# Mutating a minibinder against a ubiquitin-like domain-containing protein

The target is a ubiquitin-like domain-containing protein from *Streblomastix strix*.

Target sequence: MKALNLGVKVNQRQTQFNLLVVQNMEVKYLRTRIAAQLDASPDQIYLTFQKKEVSDKNRDGQDNTLLDYNIRGNCWVQAQVVEAEGLKL

Starting binder: SSALEVVKMVLELLEMIIGGPSVEFADEALDEALEFARNNPDLSMKELMPAFSRMIRAMYAEFQRRKRQ

The predicted pose of the binder on its target:
Amino acid sequence: MKALNLGVKVNQRQTQFNLLVVQNMEVKYLRTRIAAQLDASPDQIYLTFQKKEVSDKNRDGQDNTLLDYNIRGNCWVQAQVVEAEGLKL
Amino acid sequence: SSALEVVKMVLELLEMIIGGPSVEFADEALDEALEFARNNPDLSMKELMPAFSRMIRAMYAEFQRRKRQ
């Protein structure tokens, strides 16, 4: 397996960080690592790549990987933390 | 699979111990850790973690020494 340096750009805050990943890593795991970096729940992390939503599962309910979205080295995913204040429980 | 779980552990250890090493070092560490896990199929992930930690520290010291030449 080859390590890749993935850039994560956090919404309109114009902050960024890098993560070491592999292409066959599950999207759900990536979301969890991003959430940990941002001190948030994975449920709060909205991910896009090339203007497409990056989802944990495909239409058949199978786990997506980074390769399924063509996320390669030296690229950027966009992350947004969805604020909990908007949720009425 | 167990190979992907080894990869996840090693990537997390690299971030904890070194703070974001180069892709070159990360590739070397992943290759070595996967080989170690393959040669030690009876070890649990809890037993592998301290072995990988020792391995990463030793490999990084040598990696840094080579880069200074």

All structures and effects on binding below are a model's predictions, presumably reasonable, and none has been measured.

## 1. K8L/L11Q

In the binder's first helix, K8 forms a salt bridge with target E26 and lies against target Y29, while L11 packs against target L20 and V21. Mutating both reduces predicted binding, and the starting binder remains the parent sequence. No reliable pose emerges. Losing a charge pair and making a hydrophobic contact polar could each contribute.

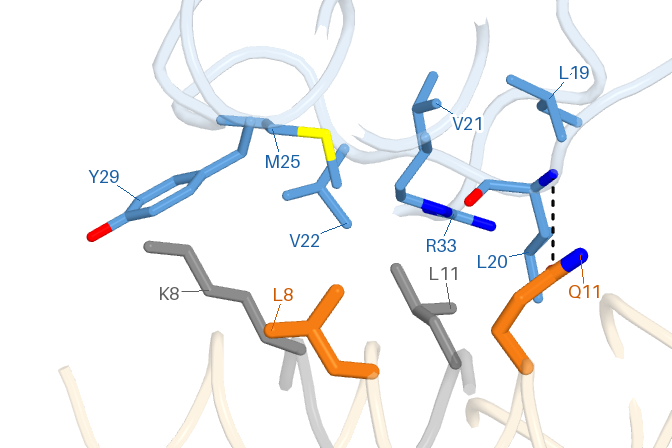
L11Q and K8L near target L20, V21 and Y29, with old side chains gray, new ones orange and target residues blue. Here and below, any dashes link polar atoms that lie close in one sampled model; only those that persist from model to model count as bonds in the text.

## 2. D27S

D27, in the binder's second helix, touches target K2 and hydrogen-bonds to the backbone of target A3. Serine greatly improves predicted binding and is carried forward. S27 keeps the hydrogen bond, binder V23 gains contacts with target L4 and N5, and binder A26 reaches target L20. A smaller, uncharged side chain probably lets this helix settle closer.

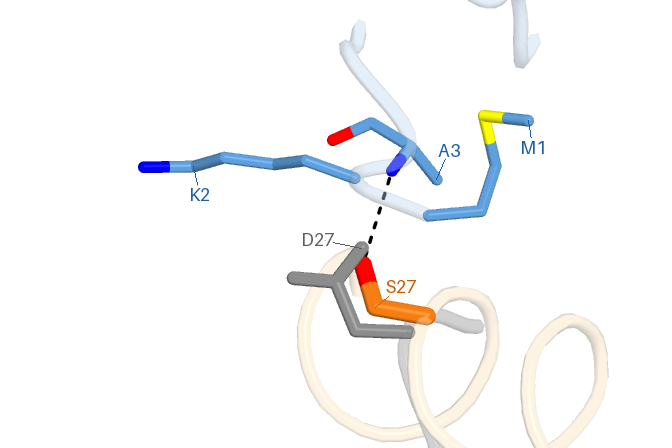
D27S beside target M1, K2 and A3.

## 3. E12D/L30E

Binder E12 hydrogen-bonds to target Y29, and L30, in the second helix, rests on target M1 and A3. The double mutant is far inferior by the score and has no dependable pose. Aspartate may be too short for the hydrogen bond, and glutamate puts a charge against nonpolar side chains.

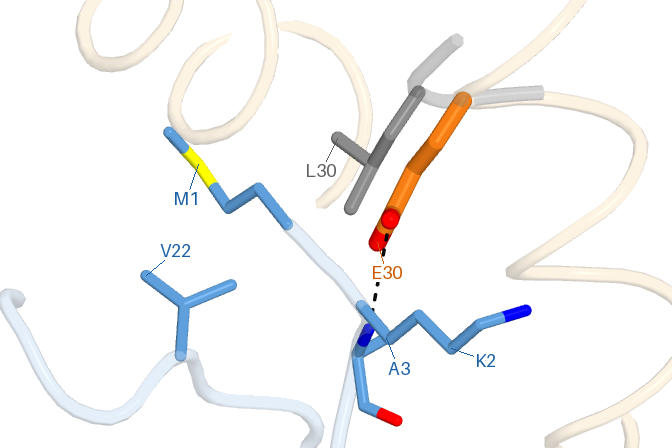
L30E near target M1, A3 and V22.

## 4. L4V/E12D/L30M

The binder's E12 and L30 change again, along with first-helix L4, which grazes target V22, N24, M25 and E26. Predicted binding falls sharply, and the model cannot place the binder with confidence. Position 30 stays hydrophobic here, which casts suspicion on the recurring E12D without isolating it.

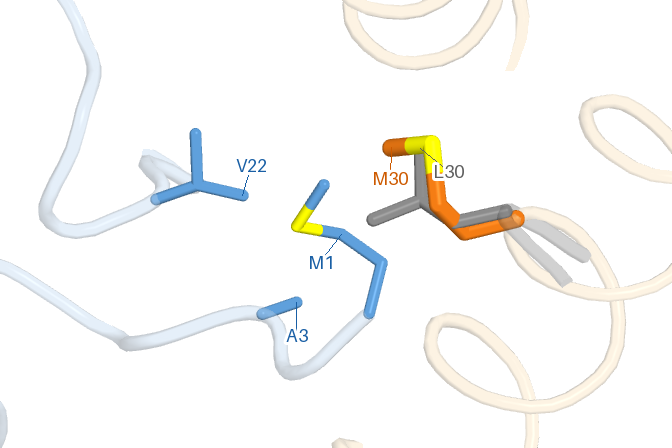
L30M, overlaid on the parent's pose, near target M1, A3 and V22.

## 5. E12F/E15D

This step replaces two glutamates in the binder's first helix: E12, the hydrogen-bond partner of target Y29, and E15, which pairs with target R33. The variant is inferior by the score. D15 keeps the salt bridge, but F12 only brushes Y29, and binder A26 loses target L20. These lost contacts may explain the decline.

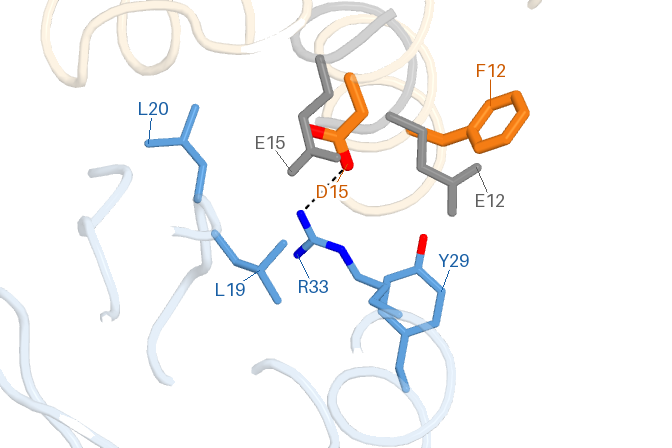
E15D and E12F near target L20, Y29 and R33.

## 6. L4M/V23L

Binder L4 makes only glancing contacts, while V23, in the second helix, lies on target A3, L4 and N5. Predicted binding is essentially unchanged, so the parent sequence stays. M4 packs against target V22, N24 and M25, and L23 keeps valine's partners. The fuller contact at position 4 brings no net gain in this pair.

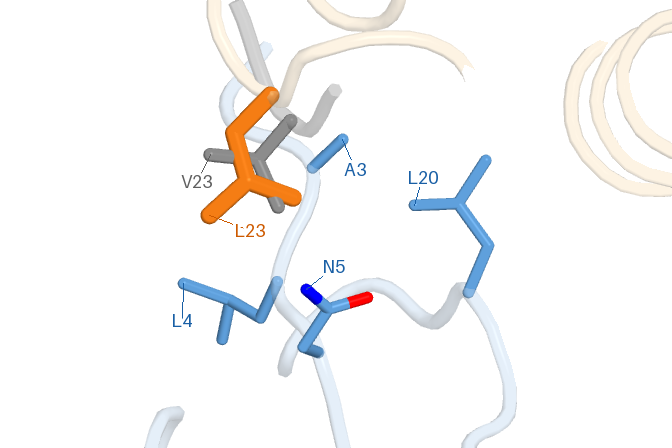
V23L beside target A3, L4, N5 and L20.

## 7. L4F/K8P/E12K

These mutations replace the binder's loosely packed L4 and its links to target E26 and Y29, K8 and E12. Predicted binding is greatly reduced, and no trustworthy pose remains. Proline probably disrupts the first helix, though the charge reversal or the bulky ring could also be responsible.

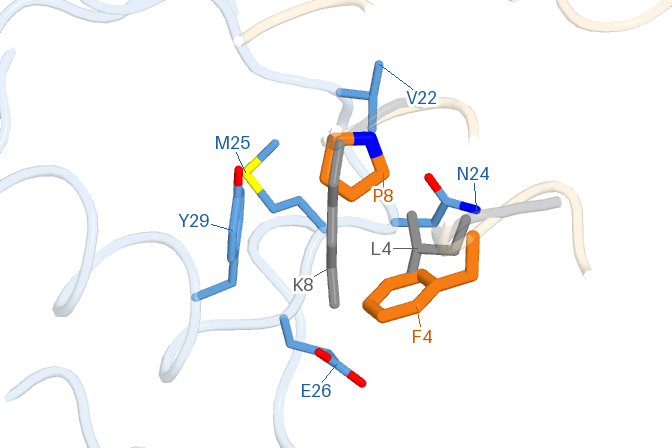
L4F and K8P, overlaid on the parent's pose, near target N24, M25, E26 and Y29.

## 8. K8L

Binder K8, which contacts target E26 and Y29, is now mutated alone. The result is inferior by the score. L8 packs against target M25 and Y29, but the salt bridge disappears, as does binder E12's hydrogen bond to Y29. In this parent sequence, the new packing apparently cannot repay two lost polar interactions.

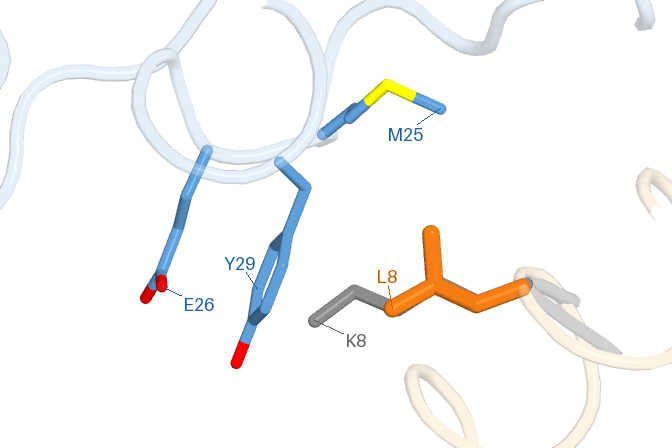
K8L beside target M25, E26 and Y29.

## 9. K8L/A51I/A61P

The same lysine mutation is joined by changes to two alanines in the binder's third helix, neither in steady contact with the target. Predicted binding is again reduced. L8 touches only target Y29, both polar interactions are lost, and I51 and P61 make no lasting contact. K8L could account for the result, although proline may also strain the helix.

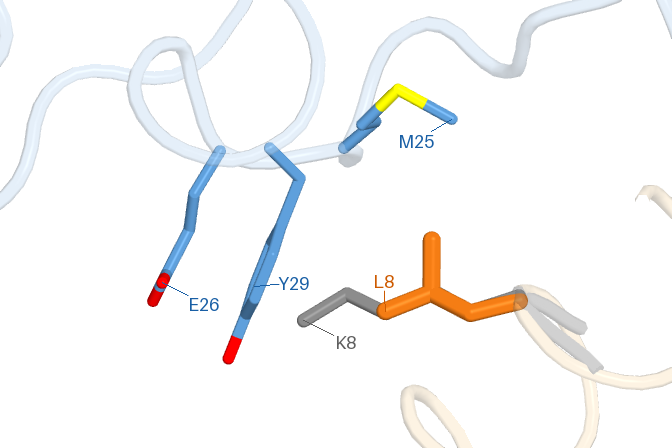
K8L near target M25, E26 and Y29.

## 10. L4M/L11I

Binder L4 skims the target around N24, and L11 sits on target L20 and V21. This pair improves predicted binding and enters the parent sequence. M4 packs against N24, while I11 keeps leucine's partners. A subtly better hydrophobic fit is plausible, but the contacts do not show which mutation matters.

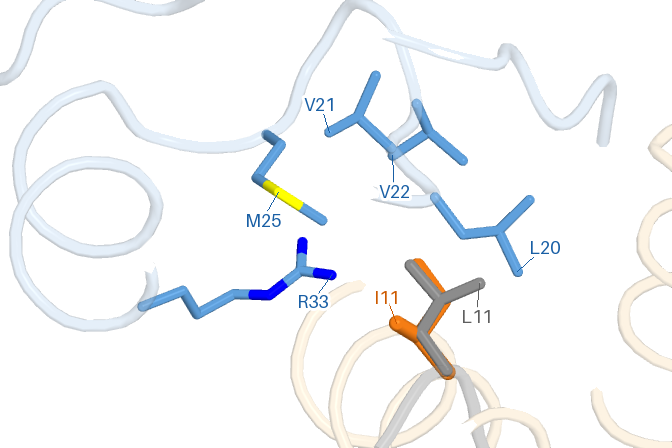
L11I near target L20, V21, V22 and M25.

## 11. L14V/E15T

In the binder's first helix, L14 packs against target L20, and E15 forms the salt bridge with target R33. With both shortened, predicted binding declines. V14 hardly reaches L20, and T15 only grazes L20 and R33. Reach and negative charge probably matter here, and β-branched residues also tend to suit helices less well.

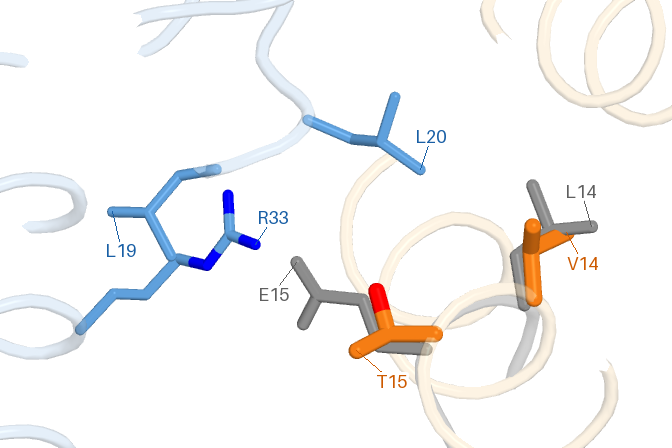
E15T and L14V near target L19, L20 and R33.

## 12. K8L/I11F/S22P

Binder K8 pairs with target E26 and touches Y29, I11 covers target L20 and V21, and the binder's loop residue S22 has no steady partner. The triple mutant is superior by the score and becomes the parent sequence.

F11 spans target A3, L20, V21, V22 and M25. L8 packs against target M25 and Y29, and binder M4 also reaches Y29. The salt bridge and E12's hydrogen bond are lost, as in step 8, but the broader hydrophobic surface may now outweigh them. P22 has no steady contact and might stiffen the loop. None of the three can be credited alone.

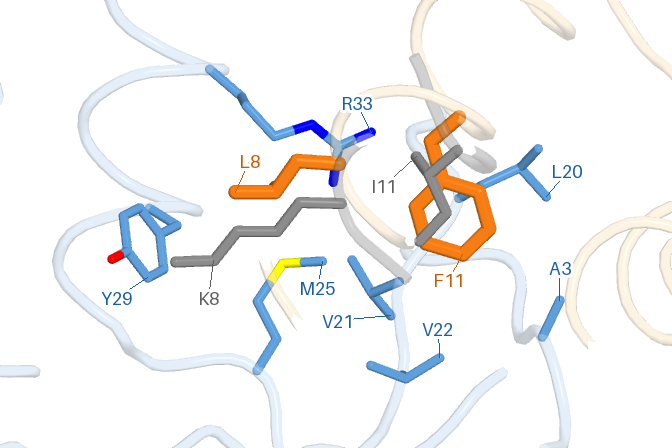
I11F and K8L among target A3, L20, V21, V22, M25 and Y29.

## 13. A3K/K46R/K67M

Binder A3, in the first helix, and K46 and K67, in the third, have no consistent target contacts. The score is about level, and the mutations are not retained. K3 touches target M1, while R46 and M67 gain no steady partner, suggesting that these peripheral changes matter little.

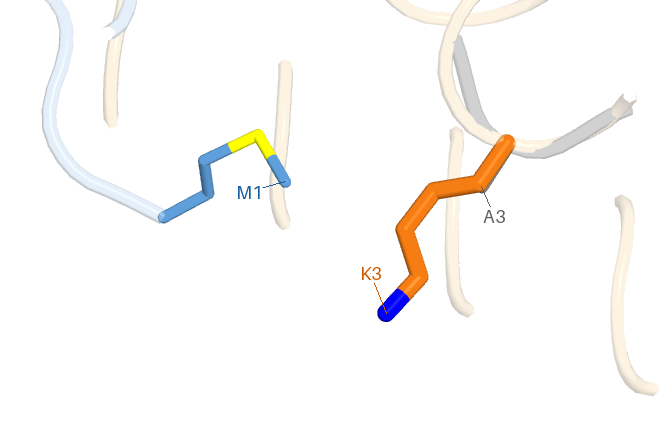
A3K beside target M1.

## 14. R68A

R68, near the end of the binder's third helix, makes no steady contact with the target. Alanine is far inferior by the score. It makes no contact either, yet binder L14 loses target L20, and binder V23 loses target A3 and L4. Local contacts do not explain this distant effect.

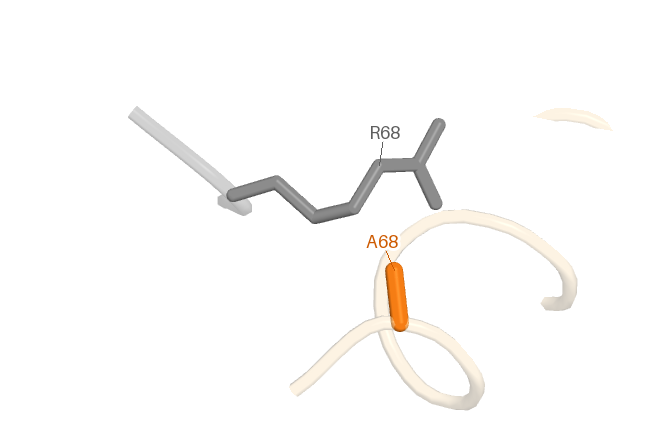
R68A, with the parent binder overlaid on the new pose and no target residue close enough to draw.

## 15. L34W

L34, in the binder's second helix, rests against target M1. Tryptophan sharply reduces predicted binding and leaves the pose uncertain. Its large ring system probably does not fit the space that leucine occupies.

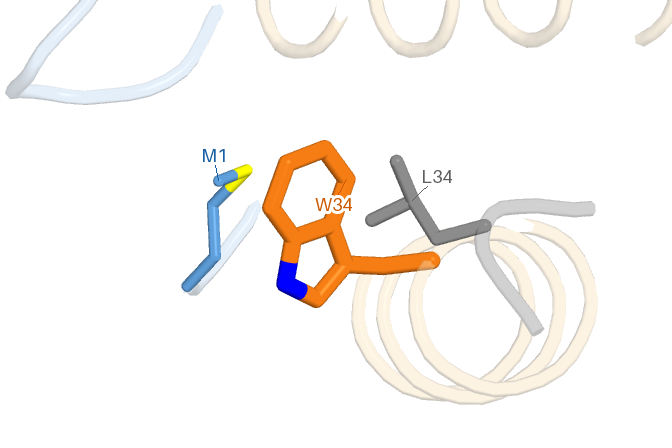
L34W beside target M1.

## 16. V23L

Binder V23, which contacts target A3, L4 and N5, is now mutated alone. Predicted binding stays about the same, and valine is retained. L23 touches the same three residues, so this site appears to accept either aliphatic side chain.

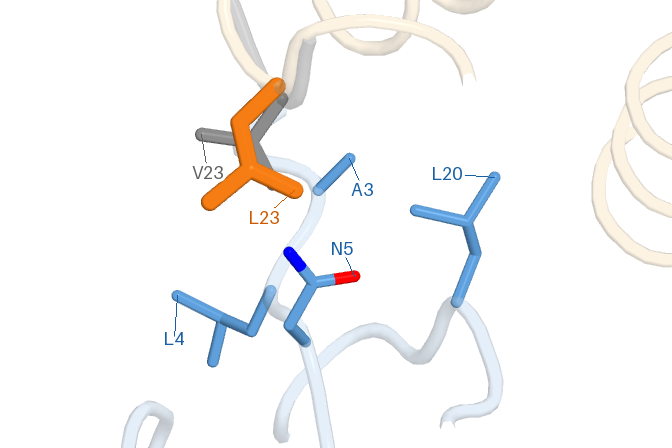
V23L near target A3, L4, N5 and L20.

## What the predictions favor

The best design comes from step 12 and carries L4M/K8L/L11F/S22P/D27S. It is far superior to the starting binder by the score, and its predicted interface is confident.

Final binder: SSAMEVVLMVFELLEMIIGGPPVEFASEALDEALEFARNNPDLSMKELMPAFSRMIRAMYAEFQRRKRQ

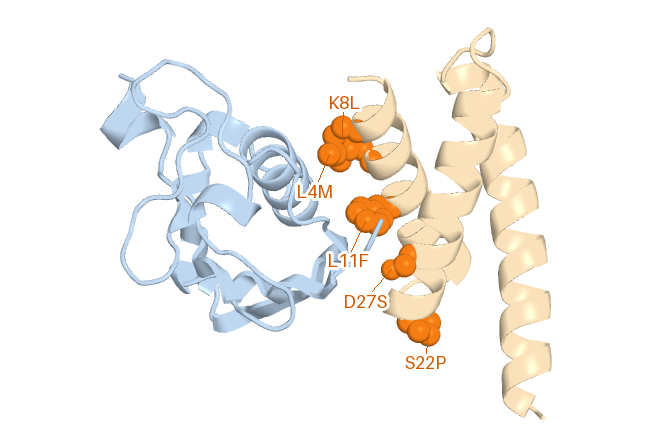
The final complex, with the target pale blue, the binder pale orange and side chains that differ from the start shown as orange spheres.

The predictions favor a broad hydrophobic face on the binder's first helix. An aromatic F11 covers target A3, L20, V21, V22 and M25, with M4 and L8 on target M25 and Y29, and V7 on target M1 and V22. Binder L14, P21 and A26 gather around target L20, while an acidic residue at position 15 pairs with target R33.

On the second helix, they favor valine or leucine at 23, a small hydrogen-bonding serine at 27 against the backbone of target A3, and leucines at 30 and 34 against target M1. Binder D31 adds a hydrogen bond to the M1 backbone.

They disfavor tryptophan at 34, alanine at 68, shortening 14 and 15 together, and giving up K8's salt bridge without additional hydrophobic packing. Glutamine at 11, glutamate at 30, proline at 8 and replacements for E12 also appear worth avoiding, although each is tested only alongside other mutations.